An exposed tryptophan on a helix marks one edge of this binding site, which lies on a polymerase beta nucleotidyltransferase domain-containing protein from a Thermoprotei archaeon.

The target: MFREIGKAHYIPPEEKKKIVEKIRRVLSTEENIVFATIFGGFLENRAVHDIDIAVYLAKITDFLEDQLWAQKLSQKLSKTIKLPVDIIILNYAPLWLTYRALKNKIILVDKNPILRTQLYLTAIDNKTIATIHSTPHKKNPKHQSNSTHTA

The starting design, a 73-residue helical minibinder: SDLMEKVLRRFLSRGKISLFLYYLKRTGLFDRFDYREGARIARAHSDRAYERFLRAVALINSPDFEEFVEREA

Computed backbone of the complex, before any changes:
């Protein structure tokens, strides 16, 4: 017996295009976003519970302040498109999540395609390490400048 | 802090409590985190959130922690 799904919504492809353009319009005013993608279930041909958005920031300040900014942005987007929005800040994300966000995606903002591609290649190297003991080389500190700070 | 708790509650509401702890570790903010209050908030939310919180804290210094976070995602 099937259980009724109360919160998932099937979204026709032309409505998805409209949603994407609304998101692009809102994100276009964010000067600190270097690139942004939609990933996850929105890309699949089935009912959608929420929209996963990844952003990469030109400048990071403090994780908690940056997360608060992302939460406010997600609320603004959610009111605009009438669906829950979850924003992941790739500057802080583990490489497996970066891989997920960049492998299958809709590009929303792309001010630095080279940086986006370099980050994706780094995430691929992390995921595809072979059985030999090749370790990933340390990540370029410029991509994770705040991650080297310790209390 | 009020900001730390606000951010925690958002991750908790999205079922991502272990990812929140990953971020605290990565950014060096874990020493500002009141883990007893975090445990209380997670427990009040659900038994599952509490269990995930406790597992994440137990594994936070393990080399397996990132893989654990990925599996819960």
């Amino acid at each position: 017996m099937f259980r009724e799904i109360g919160k998932a919504h099937y979204i026709p492809p032309e409505e998805k295009k409209k949603i994407v353009e609304k998101i692009r319009r809102v994100l276009s005013t964010e000067e600190n976003i270097v690139f942004a993608t939609i990933f996850g279930g929105f890309l699949e041909n089935r009912a959608v519970h929420d929209i996963d958005i990844a952003v990469y920031l030109a400048k990071i300040t403090d994780f908690l302040e940056d997360q608060l900014w992302a939460q406010k942005l997600s609320q603004k987007l959610s009111k605009t498109i009438k669906l829950p929005v979850d924003i992941i800040i790739l500057n802080y994300a583990p490489l497996w999540l970066t891989y997920r966000a960049l492998k299958n995606k809709i590009i929303l903002v792309d001010k630095n395609p080279i940086l986006r591609t370099q980050l994706y290649l780094t995430a691929i190297d992390n995921k595809t390490i072979a059985t030999i003991h090749s370790t990933p080389h340390k990540k370029n500190p410029k991509h994770q400048s705040n991650s080297t700070h310790t209390a | 802090s009020d900001l730390m708790e606000k951010v925690l509650r958002r991750f908790l509401s999205r079922g991502k409590i272990s990812l929140f702890l990953y971020y605290l570790k990565r950014t060096g903010l874990f020493d500002r985190f009141d883990y007893r209050e975090g445990a209380r908030i997670a427990r009040a939310h659900s038994d599952r959130a509490y269990e995930r919180f406790l597992r994440a804290v137990a594994l936070i210094n393990s080399p397996d922690f990132e893989e654990f976070v990925e599996r819960e995602a």

Every structure and every effect on binding here comes from computation, not experiment. Each mutant is built on the current lead, initially the starting design. Swaps are always in the binder, and the partners they touch belong to the target.

## Positions 26 and 66

Q: Binder Arg26 hydrogen-bonds to the backbone of target Tyr92 and Ala93, while Glu66 rests on Pro94 and Trp96. Would an Arg26Glu, Glu66Gln mutant beat the current lead?

A: Probably not; they'd be even. Glu26 has no steady partner and Gln66 keeps only Trp96. A new salt bridge from binder Arg14 to Asp86 may compensate.

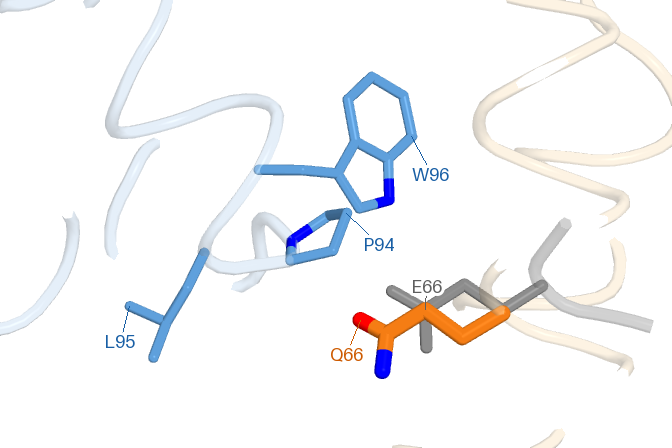
Glu66Gln beside target Pro94 and Trp96, with the old side chain gray, the new one orange and the target blue. Throughout, dashed lines are the polar contacts of just the one model drawn; some don't hold up in repeat predictions, and the text doesn't count them.

## Positions 7 and 10

Q: In the binder's first helix, Val7 touches Leu64 and Gln67; Arg10 touches Gln71 and hydrogen-bonds to Ser74 and the Val85 backbone. Is binding preserved with Val7Thr and Arg10Leu?

A: Yes, essentially preserved in the model. The binder shifts, Thr7 keeps both partners and Leu10 keeps Gln71. Arg10's hydrogen bonds seem dispensable, perhaps because binder Arg14 now engages Gln71 and Asp86.

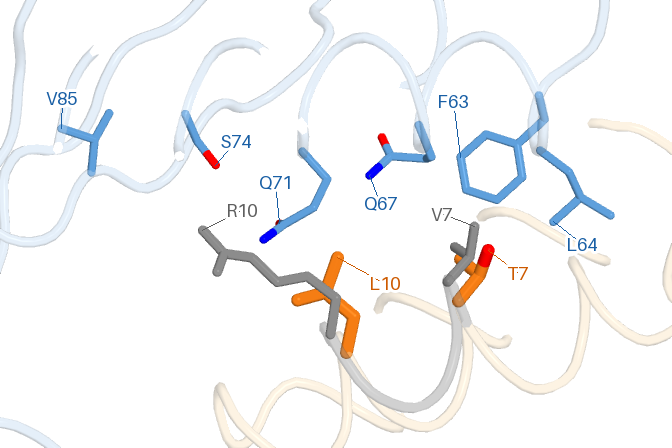
Val7Thr and Arg10Leu near target Leu64, Gln67, Gln71 and Ser74.

## Positions 11 and 70

Q: Binder Phe11 lies against Gln67, and Glu70, in the last helix, against Trp96. Are Phe11Tyr and Glu70Trp positive, negative or null for affinity?

A: Strongly negative, most likely. Tyr11 adds a hydrogen bond to Gln67 and Trp70 still meets Trp96, but the binder moves and its Glu66 leaves Pro94. The added bulk may disturb the fit.

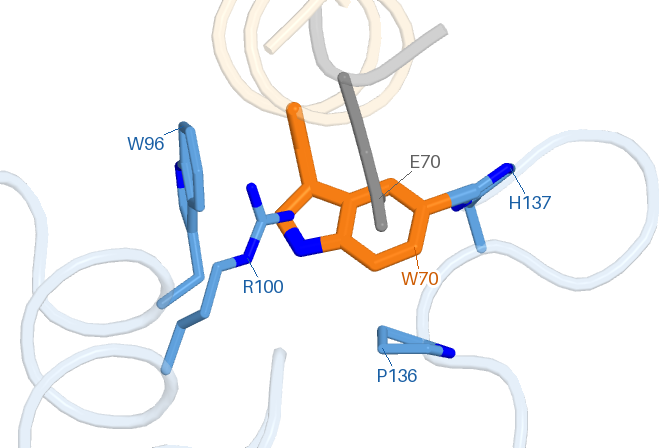
Glu70Trp beside target Trp96 and Arg100.

## Positions 10 and 29

Q: Binder Arg10 reaches Gln71, Ser74 and Val85, while Leu29, in a loop, touches Phe63 and Leu64. Does an Arg10Ser, Leu29Tyr mutant bind more tightly?

A: No, far less tightly by prediction. The model cannot place it reliably, so there are no contacts to explain why.

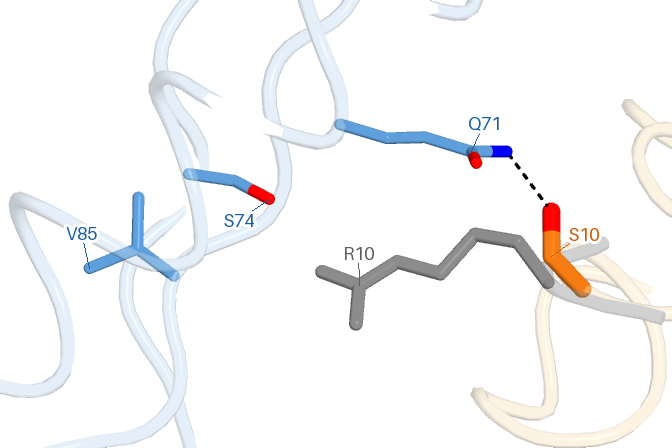
Arg10Ser with target Gln71, Ser74 and Val85.

## Positions 10 and 22

Q: Binder Arg10 has those same partners, and Tyr22, in the second helix, sits on Pro94. Do Arg10Ile and Tyr22Trp make a tighter or a looser binder?

A: Tighter, the model predicts, and this becomes the current lead. Ile10 keeps Gln71, Trp22 covers Ala93 as well as Pro94, and binder Val7 gains Leu68. Broader nonpolar contact plausibly helps, though neither swap can be credited alone.

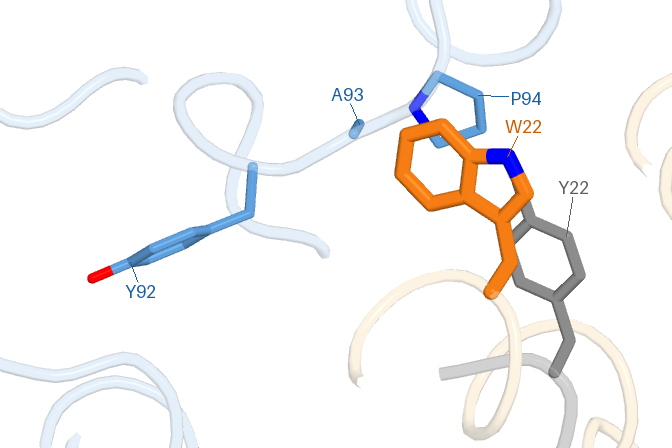
Tyr22Trp beside target Tyr92, Ala93 and Pro94.

## Positions 11 and 14

Q: Binder Phe11 now touches Phe63 and Gln67, and Arg14 leans on Asp86. How would binding shift with Phe11Leu and Arg14Ala?

A: It would likely weaken sharply. Leu11 only grazes Gln67 and Ala14 has no lasting contact. Shrinking both neighbors probably leaves this stretch underfilled.

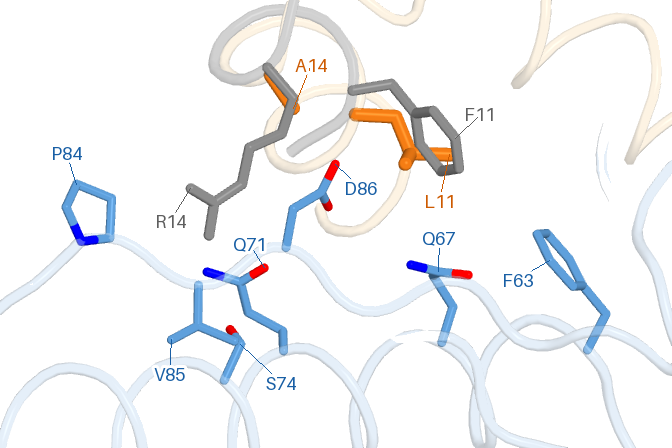
Phe11Leu and Arg14Ala near target Phe63, Gln67 and Asp86.

## Positions 19 and 26

Q: Binder Leu19 touches Pro94, and Arg26 hydrogen-bonds to the backbone of Asn91 and Tyr92. Would a Leu19Val, Arg26Gly mutant beat the current lead?

A: Probably not; it would fall far short. Both positions lose contact and the binder shifts. Valine may be too short to reach Pro94, and glycine may destabilize the second helix.

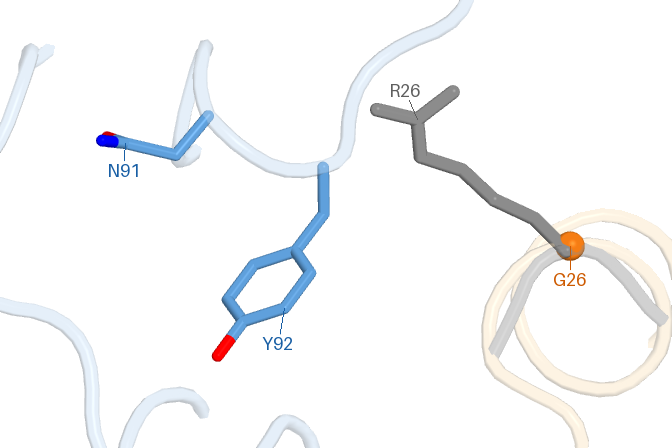
Arg26Gly beside target Asn91 and Tyr92.

## Positions 3 and 23

Q: Binder Leu3 touches Leu64, Glu65 and Leu68; Tyr23 spans Phe63, Tyr92, Ala93 and Pro94. Is binding preserved with Leu3Lys and Tyr23Ile?

A: Preserved and improved, by prediction, so both swaps join the current lead. Lys3 keeps the old partners and adds a salt bridge to Glu65. The smaller Ile23 retains Phe63 and Tyr92, and may let its neighbors settle: binder Val7 gains Phe63 and Leu19 gains Leu97.

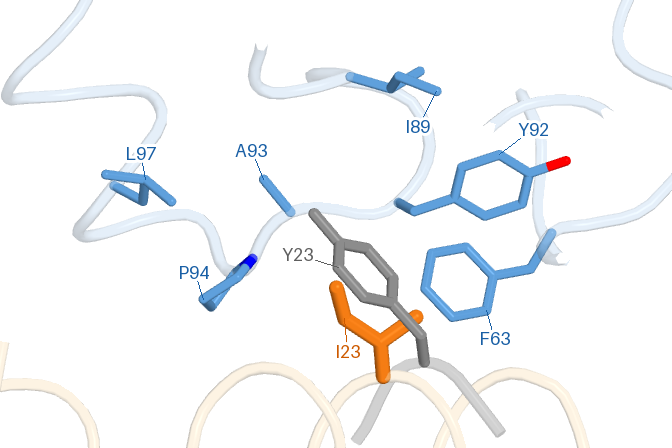
Tyr23Ile among target Phe63, Tyr92, Ala93 and Pro94.

## Positions 3 and 11

Q: Binder Lys3 pairs with Glu65 and lies along Leu64 and Leu68, while Phe11 meets Phe63 and Gln67. How do Lys3Asn and Phe11Glu rate for affinity?

A: Strongly negative, most likely. No trustworthy arrangement emerges. Losing the salt bridge could hurt, as could putting a charge beside the target's Phe63.

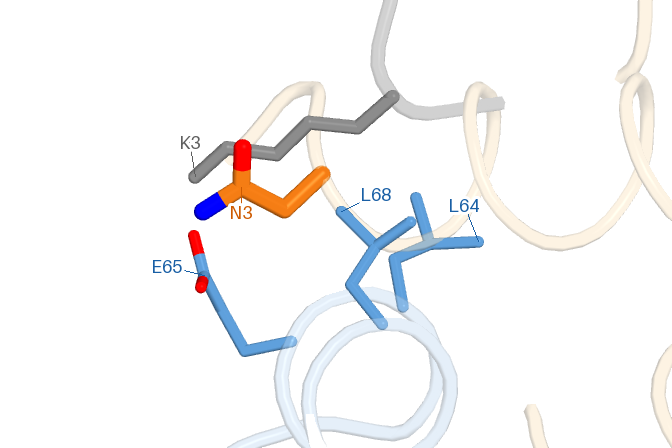
Lys3Asn, laid onto the earlier design's pose, near target Leu64, Glu65 and Leu68.

## Positions 14 and 73

Q: Binder Arg14 forms a salt bridge with Asp86 and hydrogen-bonds to Gln71 and the Ile87 backbone; Ala73, the final residue, touches Trp96. Do Arg14Ser and Ala73Thr tighten binding?

A: No, predicted binding is about as tight. Ser14 hardly reaches the target, but binder Lys16 pairs with Asp86 and Thr73's backbone hydrogen-bonds to Arg100, possibly offsetting the loss.

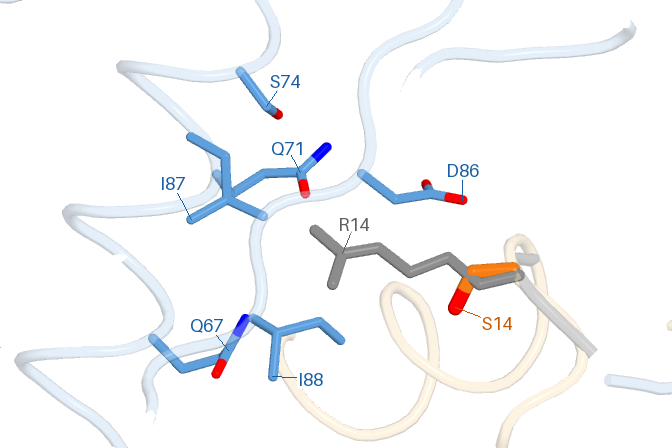
Arg14Ser near target Gln71, Asp86 and Ile87.

## Positions 20 and 70

Q: Binder Phe20 rests against Phe63, and Glu70 against Trp96. Is a Phe20Met, Glu70Ile mutant tighter or looser?

A: Looser, the model expects. Ile70 keeps Trp96, but Met20 only brushes Phe63 and binder Glu66 loses Pro94. Giving up the ring-to-ring contact may be the cost.

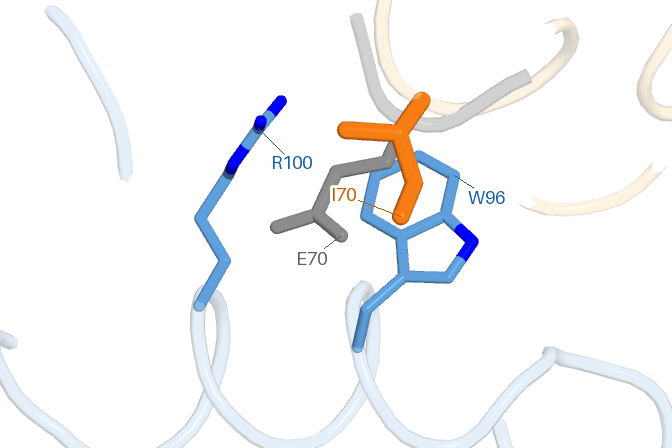
Glu70Ile beside target Trp96 and Arg100.

## Positions 11 and 14 again

Q: Binder Phe11 touches Phe63 and Gln67, while Arg14 engages Gln71, Asp86 and Ile87. How would binding shift with Phe11Tyr and Arg14Tyr?

A: It would probably not shift. Tyr11 keeps both partners and hydrogen-bonds to Gln67; Tyr14 trades the salt bridge for contact along Asp86, Ile87 and Ile88. Tyr11's tolerance here casts suspicion on Glu70Trp in the earlier pairing, though the background differs.

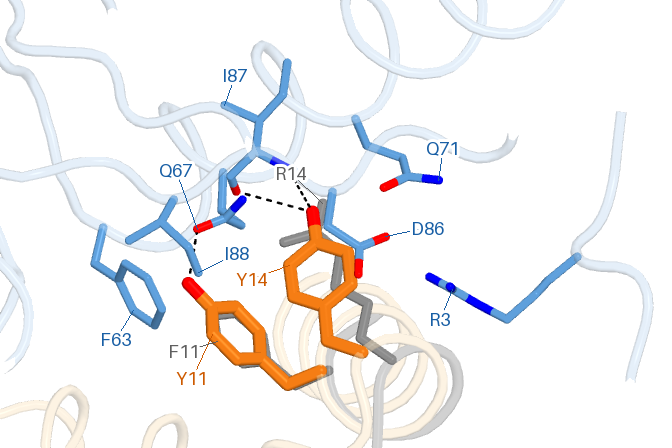
Phe11Tyr and Arg14Tyr near target Phe63, Gln67, Asp86 and Ile88.

## Positions 7 and 10 again

Q: Binder Val7 nestles among Phe63, Leu64, Gln67 and Leu68, and Ile10 touches Gln71. Would a Val7Arg, Ile10Asn mutant beat the current lead?

A: Probably not; it would fall far short. Asn10 keeps Gln71 and Arg7 hydrogen-bonds to it, but position 7 loses Phe63, and binder Lys3 and Lys6 leave Leu68. A long, charged side chain probably suits this greasy patch poorly.

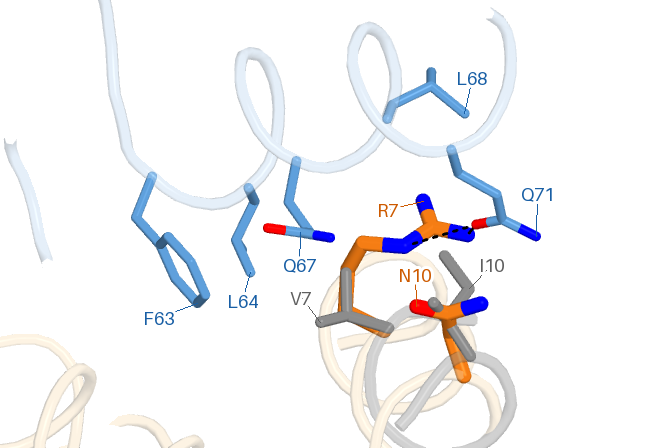
Val7Arg and Ile10Asn near target Phe63, Leu64, Leu68 and Gln71.

## Positions 6 and 24

Q: Binder Lys6 touches Leu68, and Leu24 touches Phe63. Is binding preserved with Lys6Arg and Leu24Ile?

A: Yes, essentially preserved by prediction. These conservative swaps keep their partners, although binder Ile23 loses Tyr92.

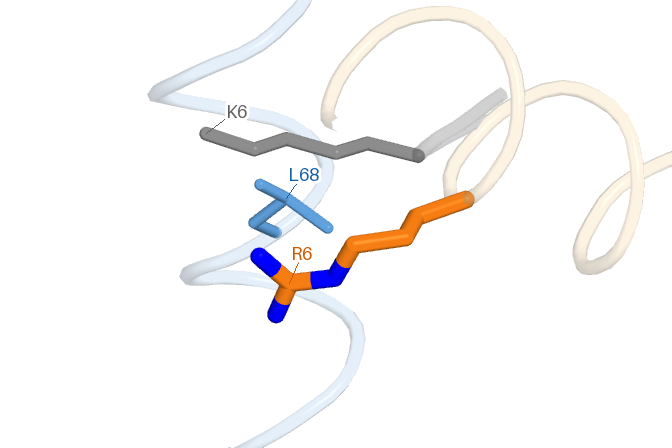
Lys6Arg beside target Leu68.

## Positions 27 and 36

Q: Binder Thr27 touches Tyr92, while Arg36, in the third helix, has no regular partner. Are Thr27Gln and Arg36Glu positive, negative or null for affinity?

A: Positive, most likely, and both enter the current lead. Gln27 still touches Tyr92 and Glu36 stays off the interface, so the contacts do not explain the gain.

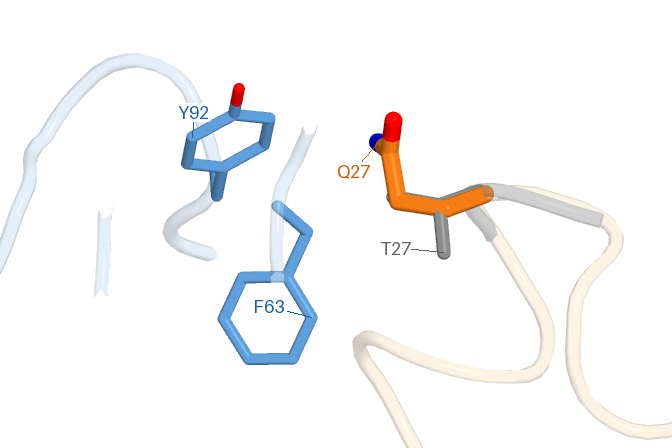
Thr27Gln near target Phe63 and Tyr92, with the old binder laid onto the new pose.

## Positions 66 and 73

Q: Binder Glu66 touches Pro94 and Trp96, and Ala73 also meets Trp96. Do Glu66Asp and Ala73Thr tighten binding?

A: No, modelled binding is about level. The shorter Asp66 only skims Trp96, while Thr73 keeps it and again makes a backbone hydrogen bond to Arg100. The effects may cancel, or both may be minor.

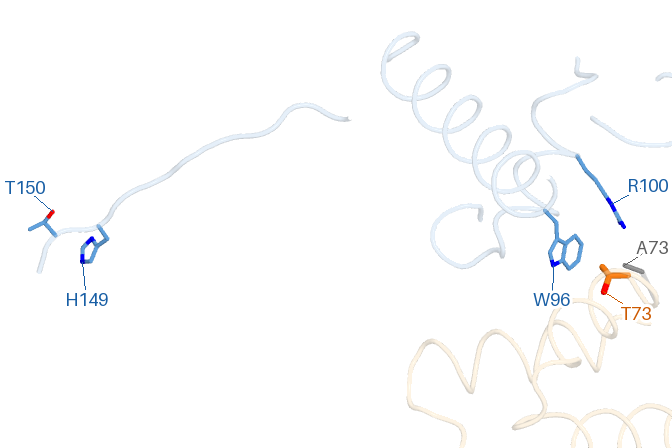
Ala73Thr beside target Trp96 and Arg100.

## Positions 24 and 29

Q: Binder Leu24 lies against Phe63, and Leu29 now only grazes Phe63 and Leu64. Is a Leu24Lys, Leu29Met mutant tighter or looser?

A: Looser, by prediction. Met29 reaches Leu64, but Lys24 lets go of Phe63. Since isoleucine is tolerated there, position 24 probably needs to stay nonpolar.

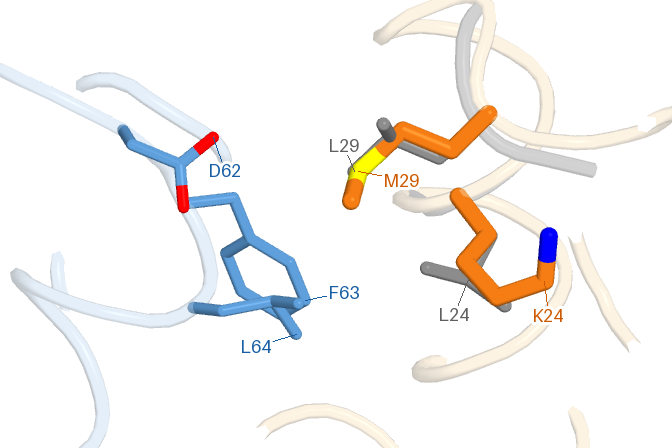
Leu24Lys and Leu29Met near target Phe63 and Leu64.

## Positions 4 and 54

Q: Binder Met4 touches Leu64, while Leu54, in the fourth helix, makes no consistent target contact. How would binding shift with Met4Ile and Leu54Gln?

A: It would probably not shift. Ile4 keeps Leu64, binder Leu29 also settles against it, and Gln54 remains uninvolved. One nonpolar side chain apparently substitutes for another at position 4.

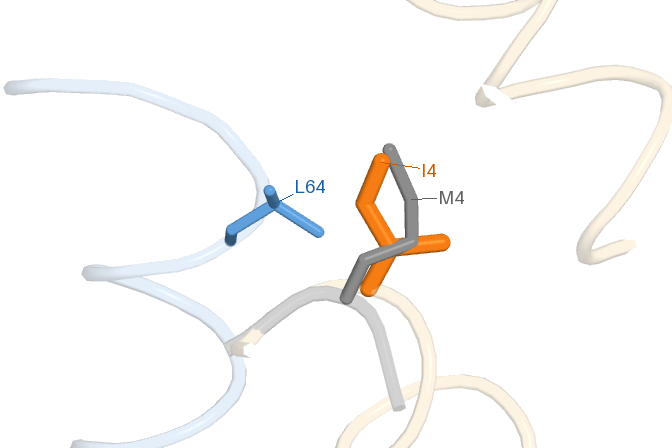
Met4Ile beside target Leu64.

## What the predictions favor

The best design carries Leu3Lys, Arg10Ile, Tyr22Trp, Tyr23Ile, Thr27Gln and Arg36Glu. It is predicted to bind far better than the start, with a confidently modelled interface.

Its sequence: SDKMEKVLRIFLSRGKISLFLWILKRQGLFDRFDYEEGARIARAHSDRAYERFLRAVALINSPDFEEFVEREA

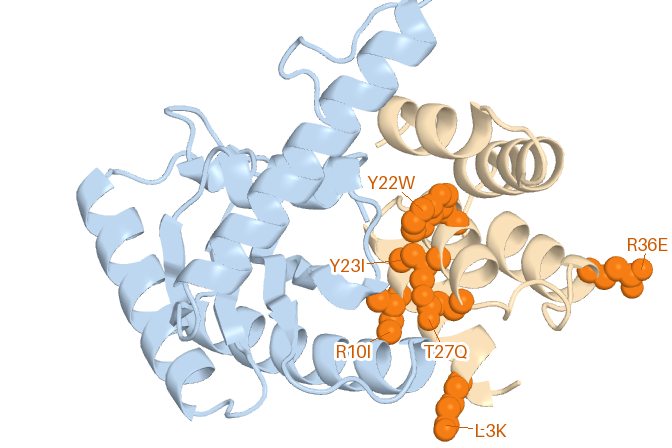
The final complex, with the target pale blue, the binder pale orange and side chains that differ from the start as orange spheres.

Because swaps come in pairs, preferences at single positions are inferences. Above all, the predictions favor nonpolar cover for the target's Phe63, Leu64 and Leu68: a compact side chain at binder position 7, aromatic rings at 11 and 20, and aliphatic ones at 4, 23 and 24. Lysine at 3 can lie along this patch while pairing with Glu65, and isoleucine at 10 suits Gln71.

The target's Tyr92 to Pro94 stretch takes binder Leu19, Trp22 and Gln27, while its Trp96 is bordered by binder Glu66, Val69, Glu70 and Ala73. Polar contacts from binder positions 14 and 26 look replaceable.

The predictions argue against charges at binder positions 7, 11 and 24, small polar residues at 10, shorter side chains at 11, 19 and 20, glycine at 26, and bulky nonpolar replacements at 70. Extra hydrogen bonds do not appear to make up for lost nonpolar contact.